Exploring the interface between a minibinder and M1-340

The starting design was a 68-residue minibinder with three helices, set against M1-340, a protein from Bacillales. Its third helix lay across the target's strands, while the other two reached neighboring parts of the surface.

Target sequence, possibly one domain of the full protein: MDYELFLLSNVGINSLGEMMERFTTEYANKKASLSCNDEEIVIGSELFSLALEIEDISDIAFVRNHYNLDVNVCIRIQLFGNTFHQGLELLFKIMGRLIRHIDGNLLFLEDGSAQLLRIEDGQLIVNNTLDQYQTKYLTTSLLSLLDRPYIEKELSN

Starting binder sequence: SREARAEAKSAAQQAYLEMLKANGKSEDIYNALFYDGGYDFEADPPEFYSYARDYRQIYKAKLKPLRQ

Predicted starting complex, target first:
Amino acid sequence: MDYELFLLSNVGINSLGEMMERFTTEYANKKASLSCNDEEIVIGSELFSLALEIEDISDIAFVRNHYNLDVNVCIRIQLFGNTFHQGLELLFKIMGRLIRHIDGNLLFLEDGSAQLLRIEDGQLIVNNTLDQYQTKYLTTSLLSLLDRPYIEKELSN
Amino acid sequence: SREARAEAKSAAQQAYLEMLKANGKSEDIYNALFYDGGYDFEADPPEFYSYARDYRQIYKAKLKPLRQ
């Protein structure tokens, strides 16, 4: 299950990676794996893998041009299939904490195409035109883990 | 670019499954990464991270020639 998280961050990529590793360790109640190279920073847990892109930043331009949102970070997310629900809960807890530390734009995409969540001008927007399969997982309970007020609005592909 | 990622993902999943089989590893590792089900094996969590990392390395290798 693949997702992308885009952010406008004023924190450097290494600091962001350390922050996300710390949050993952804290909420998973187990030490996260952290690895770095010239291409990416990868944070691993039992429930997912997060890859902060350093080298392959082509989707940043795509988000700016296609979705009209200023972002500068691309995070690729793989939720492991056998623990999908638990992984999604862990991810939303981490995103909620990240939002409180990084005051900027955010775009959460499903498999590179469906806008699930968006932060623009400080407003958290939940897409209200998702199909039934996508909305099955974006429950009020899951969204509450972001600990942030939101509005519902159509977000086009 | 997105078509390249979709192609690389498909090729990498197939190559990863073939690698697991060739090394006598359980197909349940593949199912645990990509599908709901097959998590009856008692994998050490640190060892499971290494399986996900191996997959990602194959994916990056498949993607690199397609990104140009």
């Amino acid at each position: 299950m693949d997702y992308e998280l885009f952010l406008l961050s004023n924190v450097g990529i290494n600091s962001l990676g350390e922050m996300m590793e710390r949050f993952t360790t804290e909420y998973a109640n187990k030490k996260a794996s952290l690895s770095c190279n010239d291409e990416e920073i990868v944070i691993g847990s039992e429930l997912f893998s997060l890859a902060l892109e350093i080298e392959d930043i082509s989707d940043i331009a795509f988000v700016r041009n296609h979705y009209n949102l200023d972002v500068n970070v691309c995070i690729r997310i793989q939720l492991f299939g056998n623990t999908f629900h638990q992984g999604l809960e862990l991810l939303f807890k981490i995103m909620g904490r990240l939002i409180r530390h990084i005051d900027g734009n955010l775009l959460f995409l499903e498999d590179g195409s469906a806008q699930l969540l968006r932060i623009e001008d400080g407003q958290l927007i939940v897409n209200n035109t998702l199909d039934q399969y996508q909305t099955k997982y974006l429950t009020t309970s899951l969204l509450s883990l972001l600990d942030r007020p939101y509005i519902e609005k159509e977000l086009s592909n | 670019s997105r078509e390249a990622r979709a192609e690389a993902k498909s090729a990498a999943q197939q190559a990863y499954l073939e690698m697991l089989k060739a090394n006598g590893k359980s197909e349940d590792i593949y199912n645990a990464l990509f599908y709901d089900g097959g998590y009856d094996f008692e994998a050490d969590p640190p060892e499971f991270y290494s399986y996900a990392r191996d997959y990602r390395q194959i994916y990056k290798a498949k993607l690199k020639p397609l990104r140009q």

All structures, and all verdicts on whether binding rose, fell or held steady, were computed rather than measured.

The binder's Leu33, Phe48 and Ala52 gathered around target Phe80, and the end of helix 2 made backbone hydrogen bonds with target Gly81 and Asn82. Arginines and lysines on helices 1 and 3 met acidic target residues. Each mutant was built from, and compared with, the best design so far, called the template.

Changing Tyr55 to Gly in helix 3 was predicted to be very harmful. The tyrosine had rested against target Gln78, and without it the binder could not be placed reliably. Glycine offers no side chain for packing and tends to loosen helices, so either effect could have contributed.

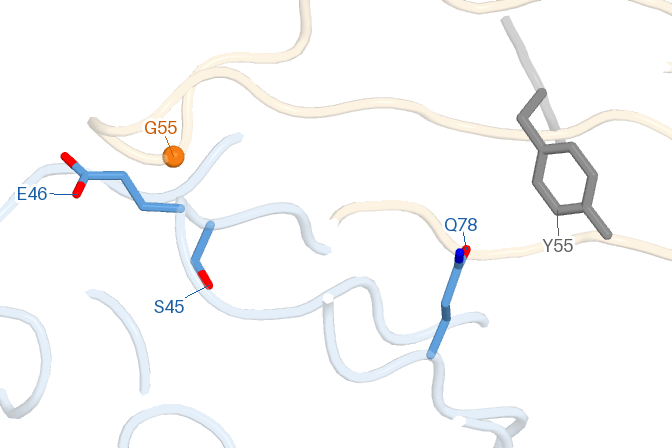
Tyr55 to Gly, overlaid on the template's pose, with the old side chain gray, the new residue orange and target Ser45, Glu46 and Gln78 blue. Only one of the repeated predictions is pictured each time, with dashes for its possible hydrogen bonds; only those that persist from model to model count as bonds in the text.

Pro46 to Ala with Arg67 to Glu, at opposite ends of helix 3, scored far below the template and gave no dependable pose. Pro46 had only grazed target Lys30, whereas Arg67 had formed salt bridges with target Glu55 and Asp56. Placing an acid among acids seemed the likelier problem.

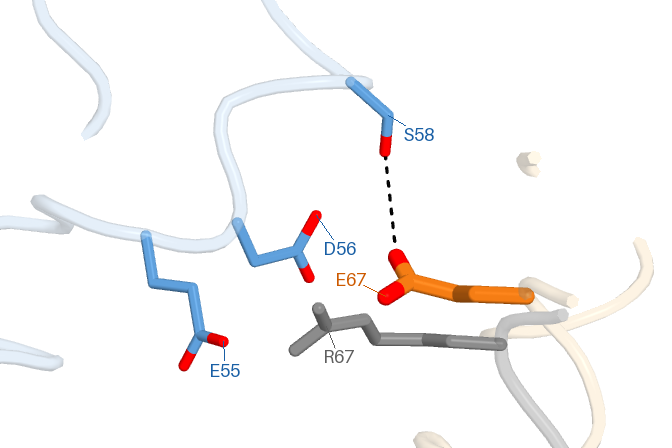
Arg67 to Glu beside target Glu55, Asp56 and Ser58.

Leu33 to Tyr in helix 2, together with Arg67 to Asn, was expected to reduce affinity. The binder's placement became uncertain. Tyrosine may have been too bulky for leucine's spot against target Phe80, and a short, neutral asparagine could not replace arginine's salt bridges.

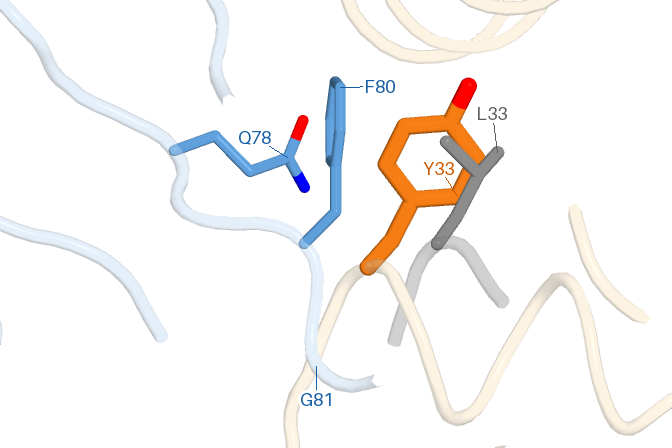
Leu33 to Tyr near target Gln78, Phe80 and Gly81.

Arg5 to Ala in helix 1 and Pro45 to Ile in helix 3 together scored above the template, and both were carried forward. Arg5 had paired with target Asp56 and Asp59 but sat near the positive target Arg76, while Pro45 had leaned on target Lys30 and Glu46. Neither replacement made much contact. Instead the binder shifted: its Arg2 reached target Asp131, and its Arg67 now bridged target Glu4 and Asp59. The benefit may have come from this new seating.

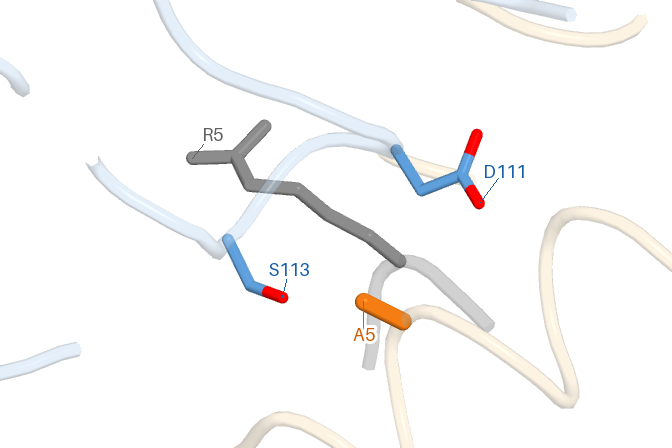
Arg5 to Ala near target Asp111 and Ser113, with the earlier binder overlaid on the new pose.

Arg2 to Lys in helix 1, combined with Arg67 to Leu, was expected to reduce affinity sharply. No trustworthy pose emerged. Leucine could not maintain the salt bridges to target Glu4 and Asp59, and lysine may not have reproduced Arg2's bonds to target Asp131 and Gln134.

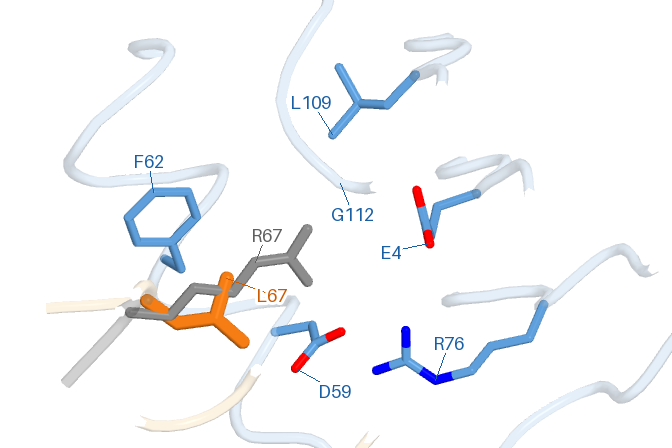
Arg67 to Leu among target Glu4, Asp59, Phe62 and Arg76.

A mutant carrying Lys9 to Arg in helix 1 and Leu63 to Lys in helix 3 scored far below the template, with no clear placement. Lys9 had bridged target Asp2 and Asp111, and Leu63 had brushed target Glu4 and Arg76. Arginine may have fitted the first site poorly, or the new lysine may have repelled the target's arginine.

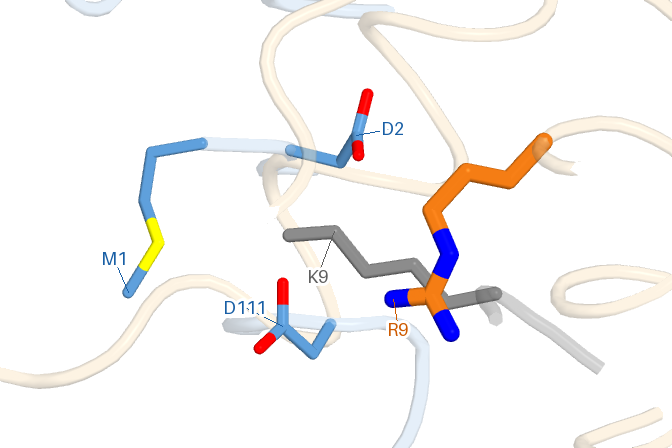
Lys9 to Arg, overlaid on the template's pose, near target Met1, Asp2 and Asp111.

Ala6 to Leu in helix 1, with Phe41 to Ile in the loop before helix 3, was predicted to be helpful, and both joined the template. Neither original residue had made steady contact. Leu6 now packed against target Asp111 and Ile41 against target Phe80, while binder Arg2 gained bonds to target Glu110 and Ser113. Closer packing at either site could have explained the gain.

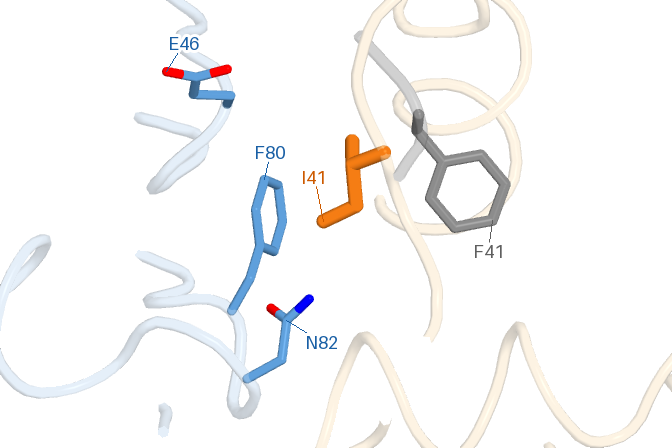
Phe41 to Ile beside target Glu46, Phe80 and Asn82.

The single substitution Tyr49 to Gln in helix 3 was expected to enhance affinity greatly, and this mutant became the template. Tyrosine had lain against target Gly44, Ser45 and Phe80, bonding to the backbone there. Glutamine hydrogen-bonded to target Ser49 and the backbone of target Ser45 and Phe48, and binder Ile45 gained packing against target Ser45. A slimmer side chain plausibly let the helix settle better onto the strands.

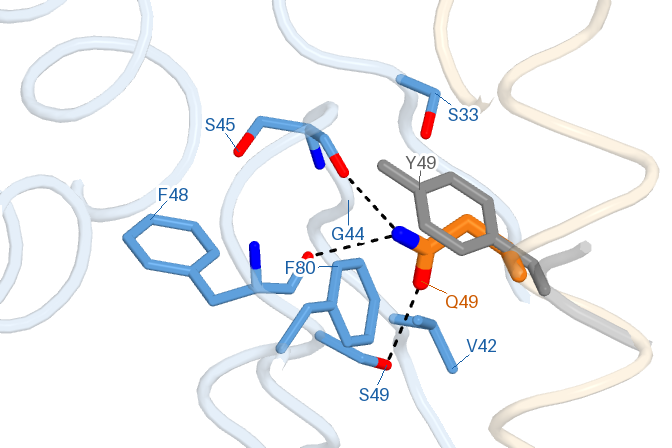
Tyr49 to Gln among target Gly44, Ser45, Phe48, Ser49 and Phe80.

Leu33 to Ile, paired with Lys64 to Glu in helix 3, was predicted to be harmless, and the template stayed unchanged. Isoleucine lost the packing against target Phe80 but kept the backbone bond to target Gly81. Glutamate gave up lysine's links to target Asp56 and Ser58, suggesting that these were dispensable.

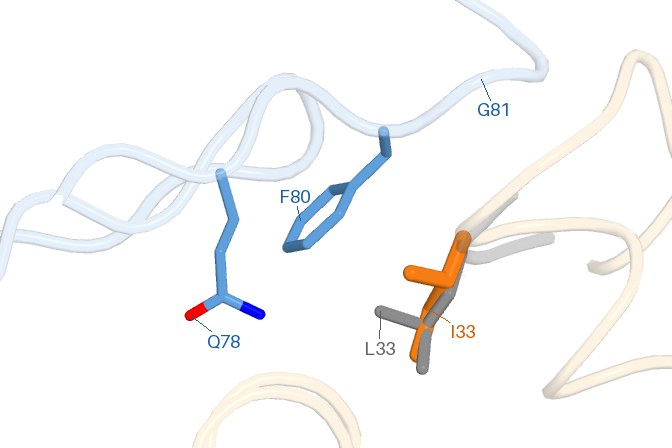
Leu33 to Ile near target Gln78, Phe80 and Gly81.

Gln49 to Phe with Leu63 to Arg scored far below the template. Phenylalanine put a ring back against target Gly44, Ser45 and Phe80, without glutamine's hydrogen bonds. Arg63 formed salt bridges with target Glu4 and Asp59 but approached target Arg76. The ring's bulk, the charge repulsion or both may have outweighed those bridges.

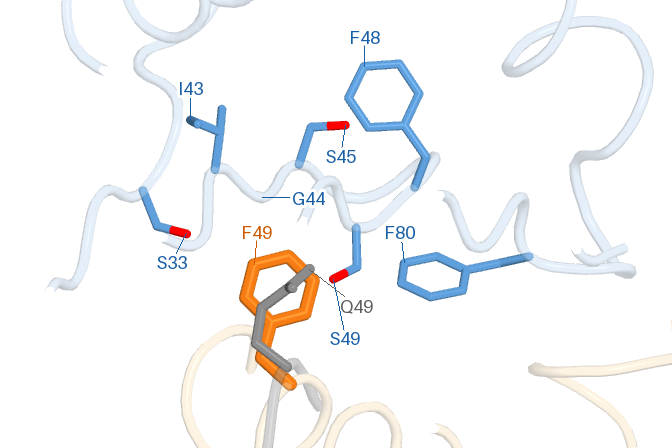
Gln49 to Phe among target Gly44, Ser45, Ser49 and Phe80.

Asp36 to Thr, in the loop after helix 2, scored level with the template and was not kept. Both side chains merely skimmed target Asn82, as might be expected of a peripheral position. Elsewhere, binder Lys60 gained a salt bridge to target Asp56, and binder Ile41 lost its packing against target Phe80.

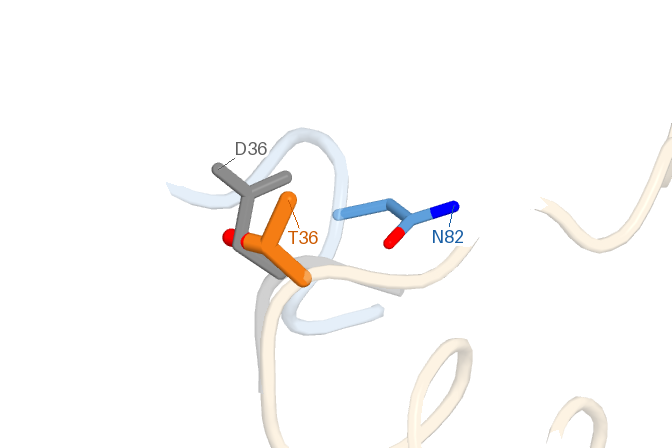
Asp36 to Thr beside target Asn82.

Glu42 to Asp in the same loop, plus Lys64 to Ala, was expected to preserve affinity, leaving the template as it was. The shorter acid still paired with target Lys30. Alanine dropped the salt bridge to target Asp56, but binder Lys60 picked up that partner, perhaps compensating.

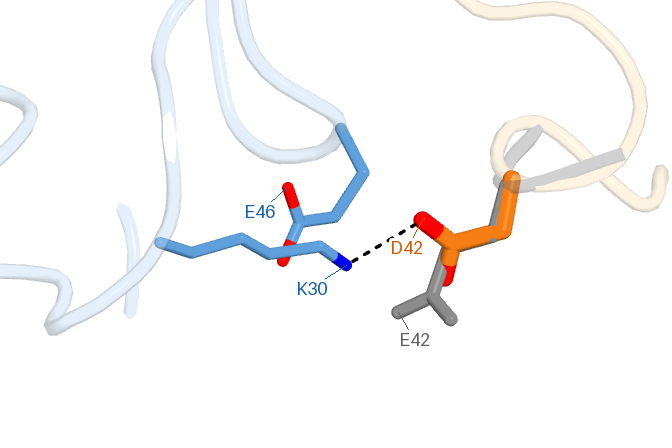
Glu42 to Asp near target Lys30 and Glu46.

The helix 3 neighbors Phe48 to Trp and Gln49 to Asn were together predicted to be harmless, though neither was retained. Tryptophan still lay against target Phe80, and asparagine traded glutamine's contacts for a hydrogen bond to target Ser33. With other contacts both gained and lost, glutamine's exact bonding pattern appeared replaceable.

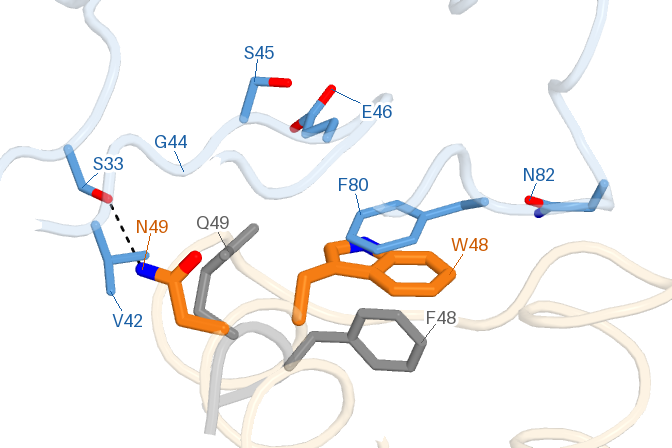
Gln49 to Asn and Phe48 to Trp near target Ser33, Gly44, Ser45 and Phe80.

Combining Lys60 to Glu with Arg67 to Tyr, both in helix 3, was predicted to be severely harmful. No reliable complex resulted. Lys60 had paired with target Glu53, and Arg67 with target Glu4 and Asp59, so the helix probably lost much of its attraction to this acidic surface.

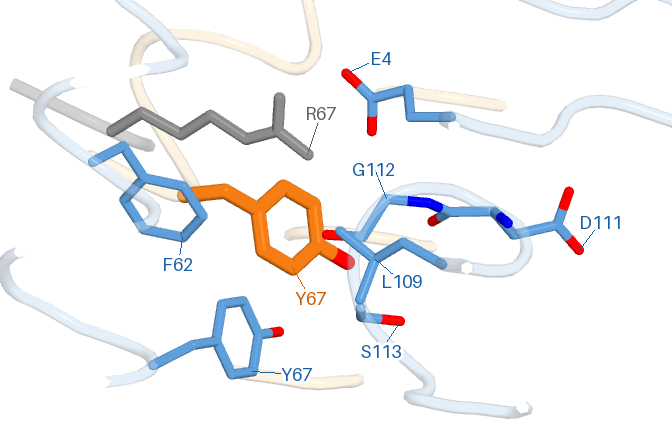
Arg67 to Tyr, overlaid on the template's pose, near target Glu4, Phe62 and Gly112.

Leu33 to Val with Leu63 to Arg was expected to reduce affinity greatly. Valine kept neither the packing against target Phe80 nor the backbone bond to target Gly81, and binder Ile41 and Glu42 also lost contacts. Arg63 sat near target Arg76, this time without offsetting salt bridges. Either substitution could have been responsible.

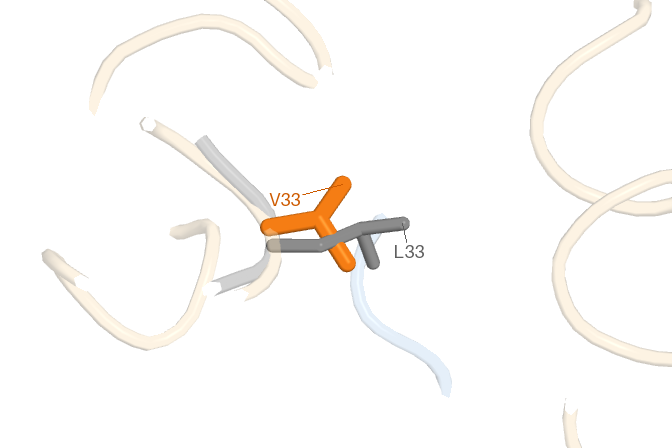
Leu33 to Val, with the earlier binder overlaid on the new pose and no target residue close enough to draw.

Ser1 to Thr at the binder's tip, with Arg53 to His in helix 3, scored far below the template. Threonine, like serine, hardly met target Ser113. Histidine, shorter than arginine and mostly uncharged, lost the salt bridges to target Glu39 and Glu40, making it the more plausible cause.

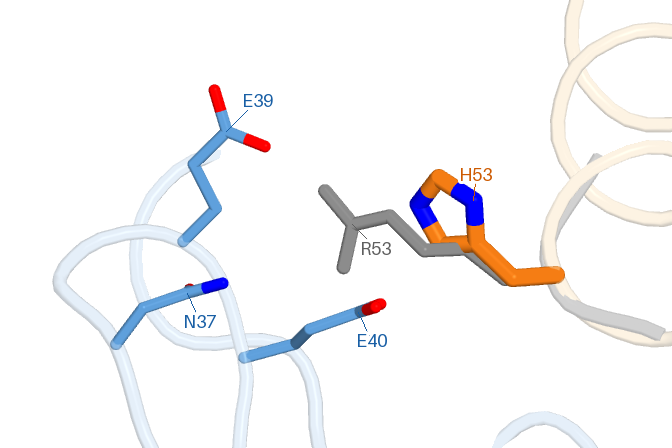
Arg53 to His beside target Asn37, Glu39 and Glu40.

Together, Tyr55 to Asn and Lys64 to Arg were predicted to be very harmful. Asparagine lost tyrosine's hydrogen bond and packing with target Asp2, and binder Lys9 also let go of that acid. Arg64 added a salt bridge to target Asp59 but neared target Arg76. The earlier glycine mutant pointed toward the missing tyrosine, although repulsion may have contributed.

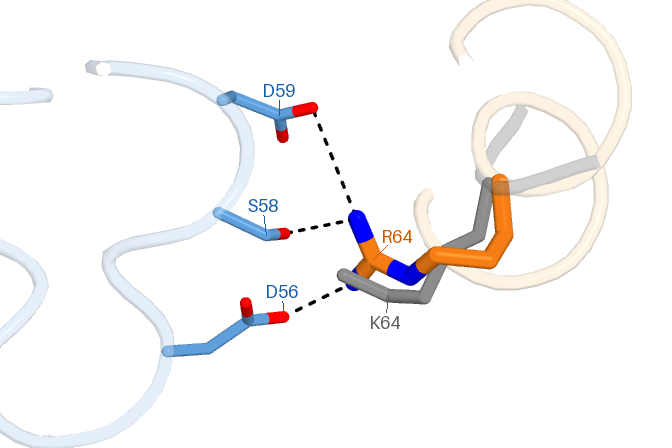
Lys64 to Arg near target Asp56, Ser58 and Asp59.

Leu33 to Gln, with Ala52 to Val in helix 3, scored far below the template and left the pose unresolved. Both original residues had touched target Phe80. Polar glutamine may have suited that ring poorly, and branched valine may have crowded a space sized for alanine.

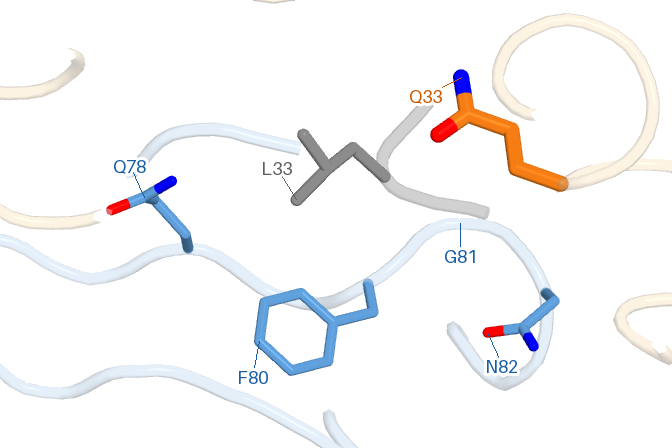
Leu33 to Gln, overlaid on the template's pose, near target Gln78, Phe80, Gly81 and Asn82.

Gln49 to Ile with Arg67 to Lys scored about the same as the template and was not adopted. Isoleucine packed against target Gly44, Ser49 and Phe80 without hydrogen bonds, suggesting that fit mattered more than polarity here. Lysine lost the salt bridge to target Glu4 but kept the one to target Asp59, along with packing against target Phe62.

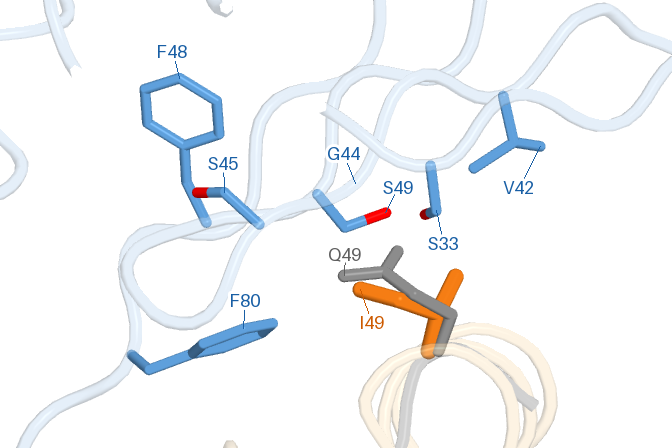
Gln49 to Ile among target Gly44, Ser49 and Phe80.

The best design overall was therefore the template carrying Arg5 to Ala, Ala6 to Leu, Phe41 to Ile, Pro45 to Ile and Tyr49 to Gln. It scored far above the starting design, and its interface was predicted with confidence.

Final binder sequence: SREAALEAKSAAQQAYLEMLKANGKSEDIYNALFYDGGYDIEADIPEFQSYARDYRQIYKAKLKPLRQ

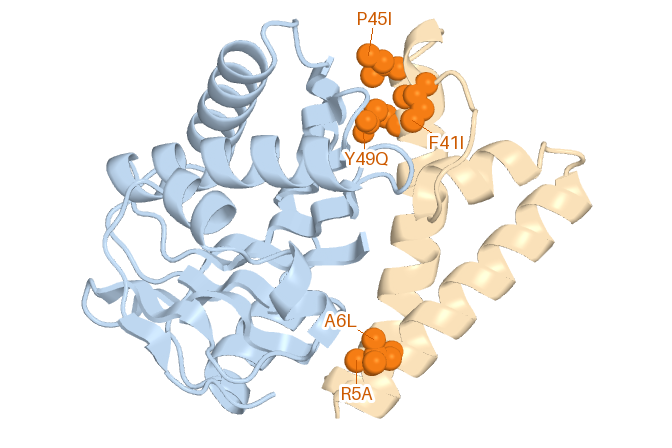
The final complex, with the target pale blue, the binder pale orange and side chains that differ from the start as orange spheres.

The predictions favored a binder that surrounded target Phe80 with hydrophobic residues at positions 33, 41, 48 and 52, while keeping backbone bonds to target Gly81 and Asn82. Leucine or isoleucine served at 33, and phenylalanine or tryptophan at 48. The clearest evidence, from single substitutions, supported tyrosine at 55 and glutamine over tyrosine at 49, where the other mid-sized, nonaromatic options, asparagine and isoleucine, also appeared acceptable.

Around that core, the predictions favored positive side chains facing the target's acids, especially at binder positions 53, 60 and 67, with Arg2, Leu6 and Lys9 holding helix 1 near target Glu110 and Asp111. Position 64 could do without its charge. The features to avoid were an aromatic ring at 49, a small residue at 55, loss of the positive charge at 67, and an added positive charge at 63 beside target Arg76, although these charge preferences rested on paired substitutions and were less certain.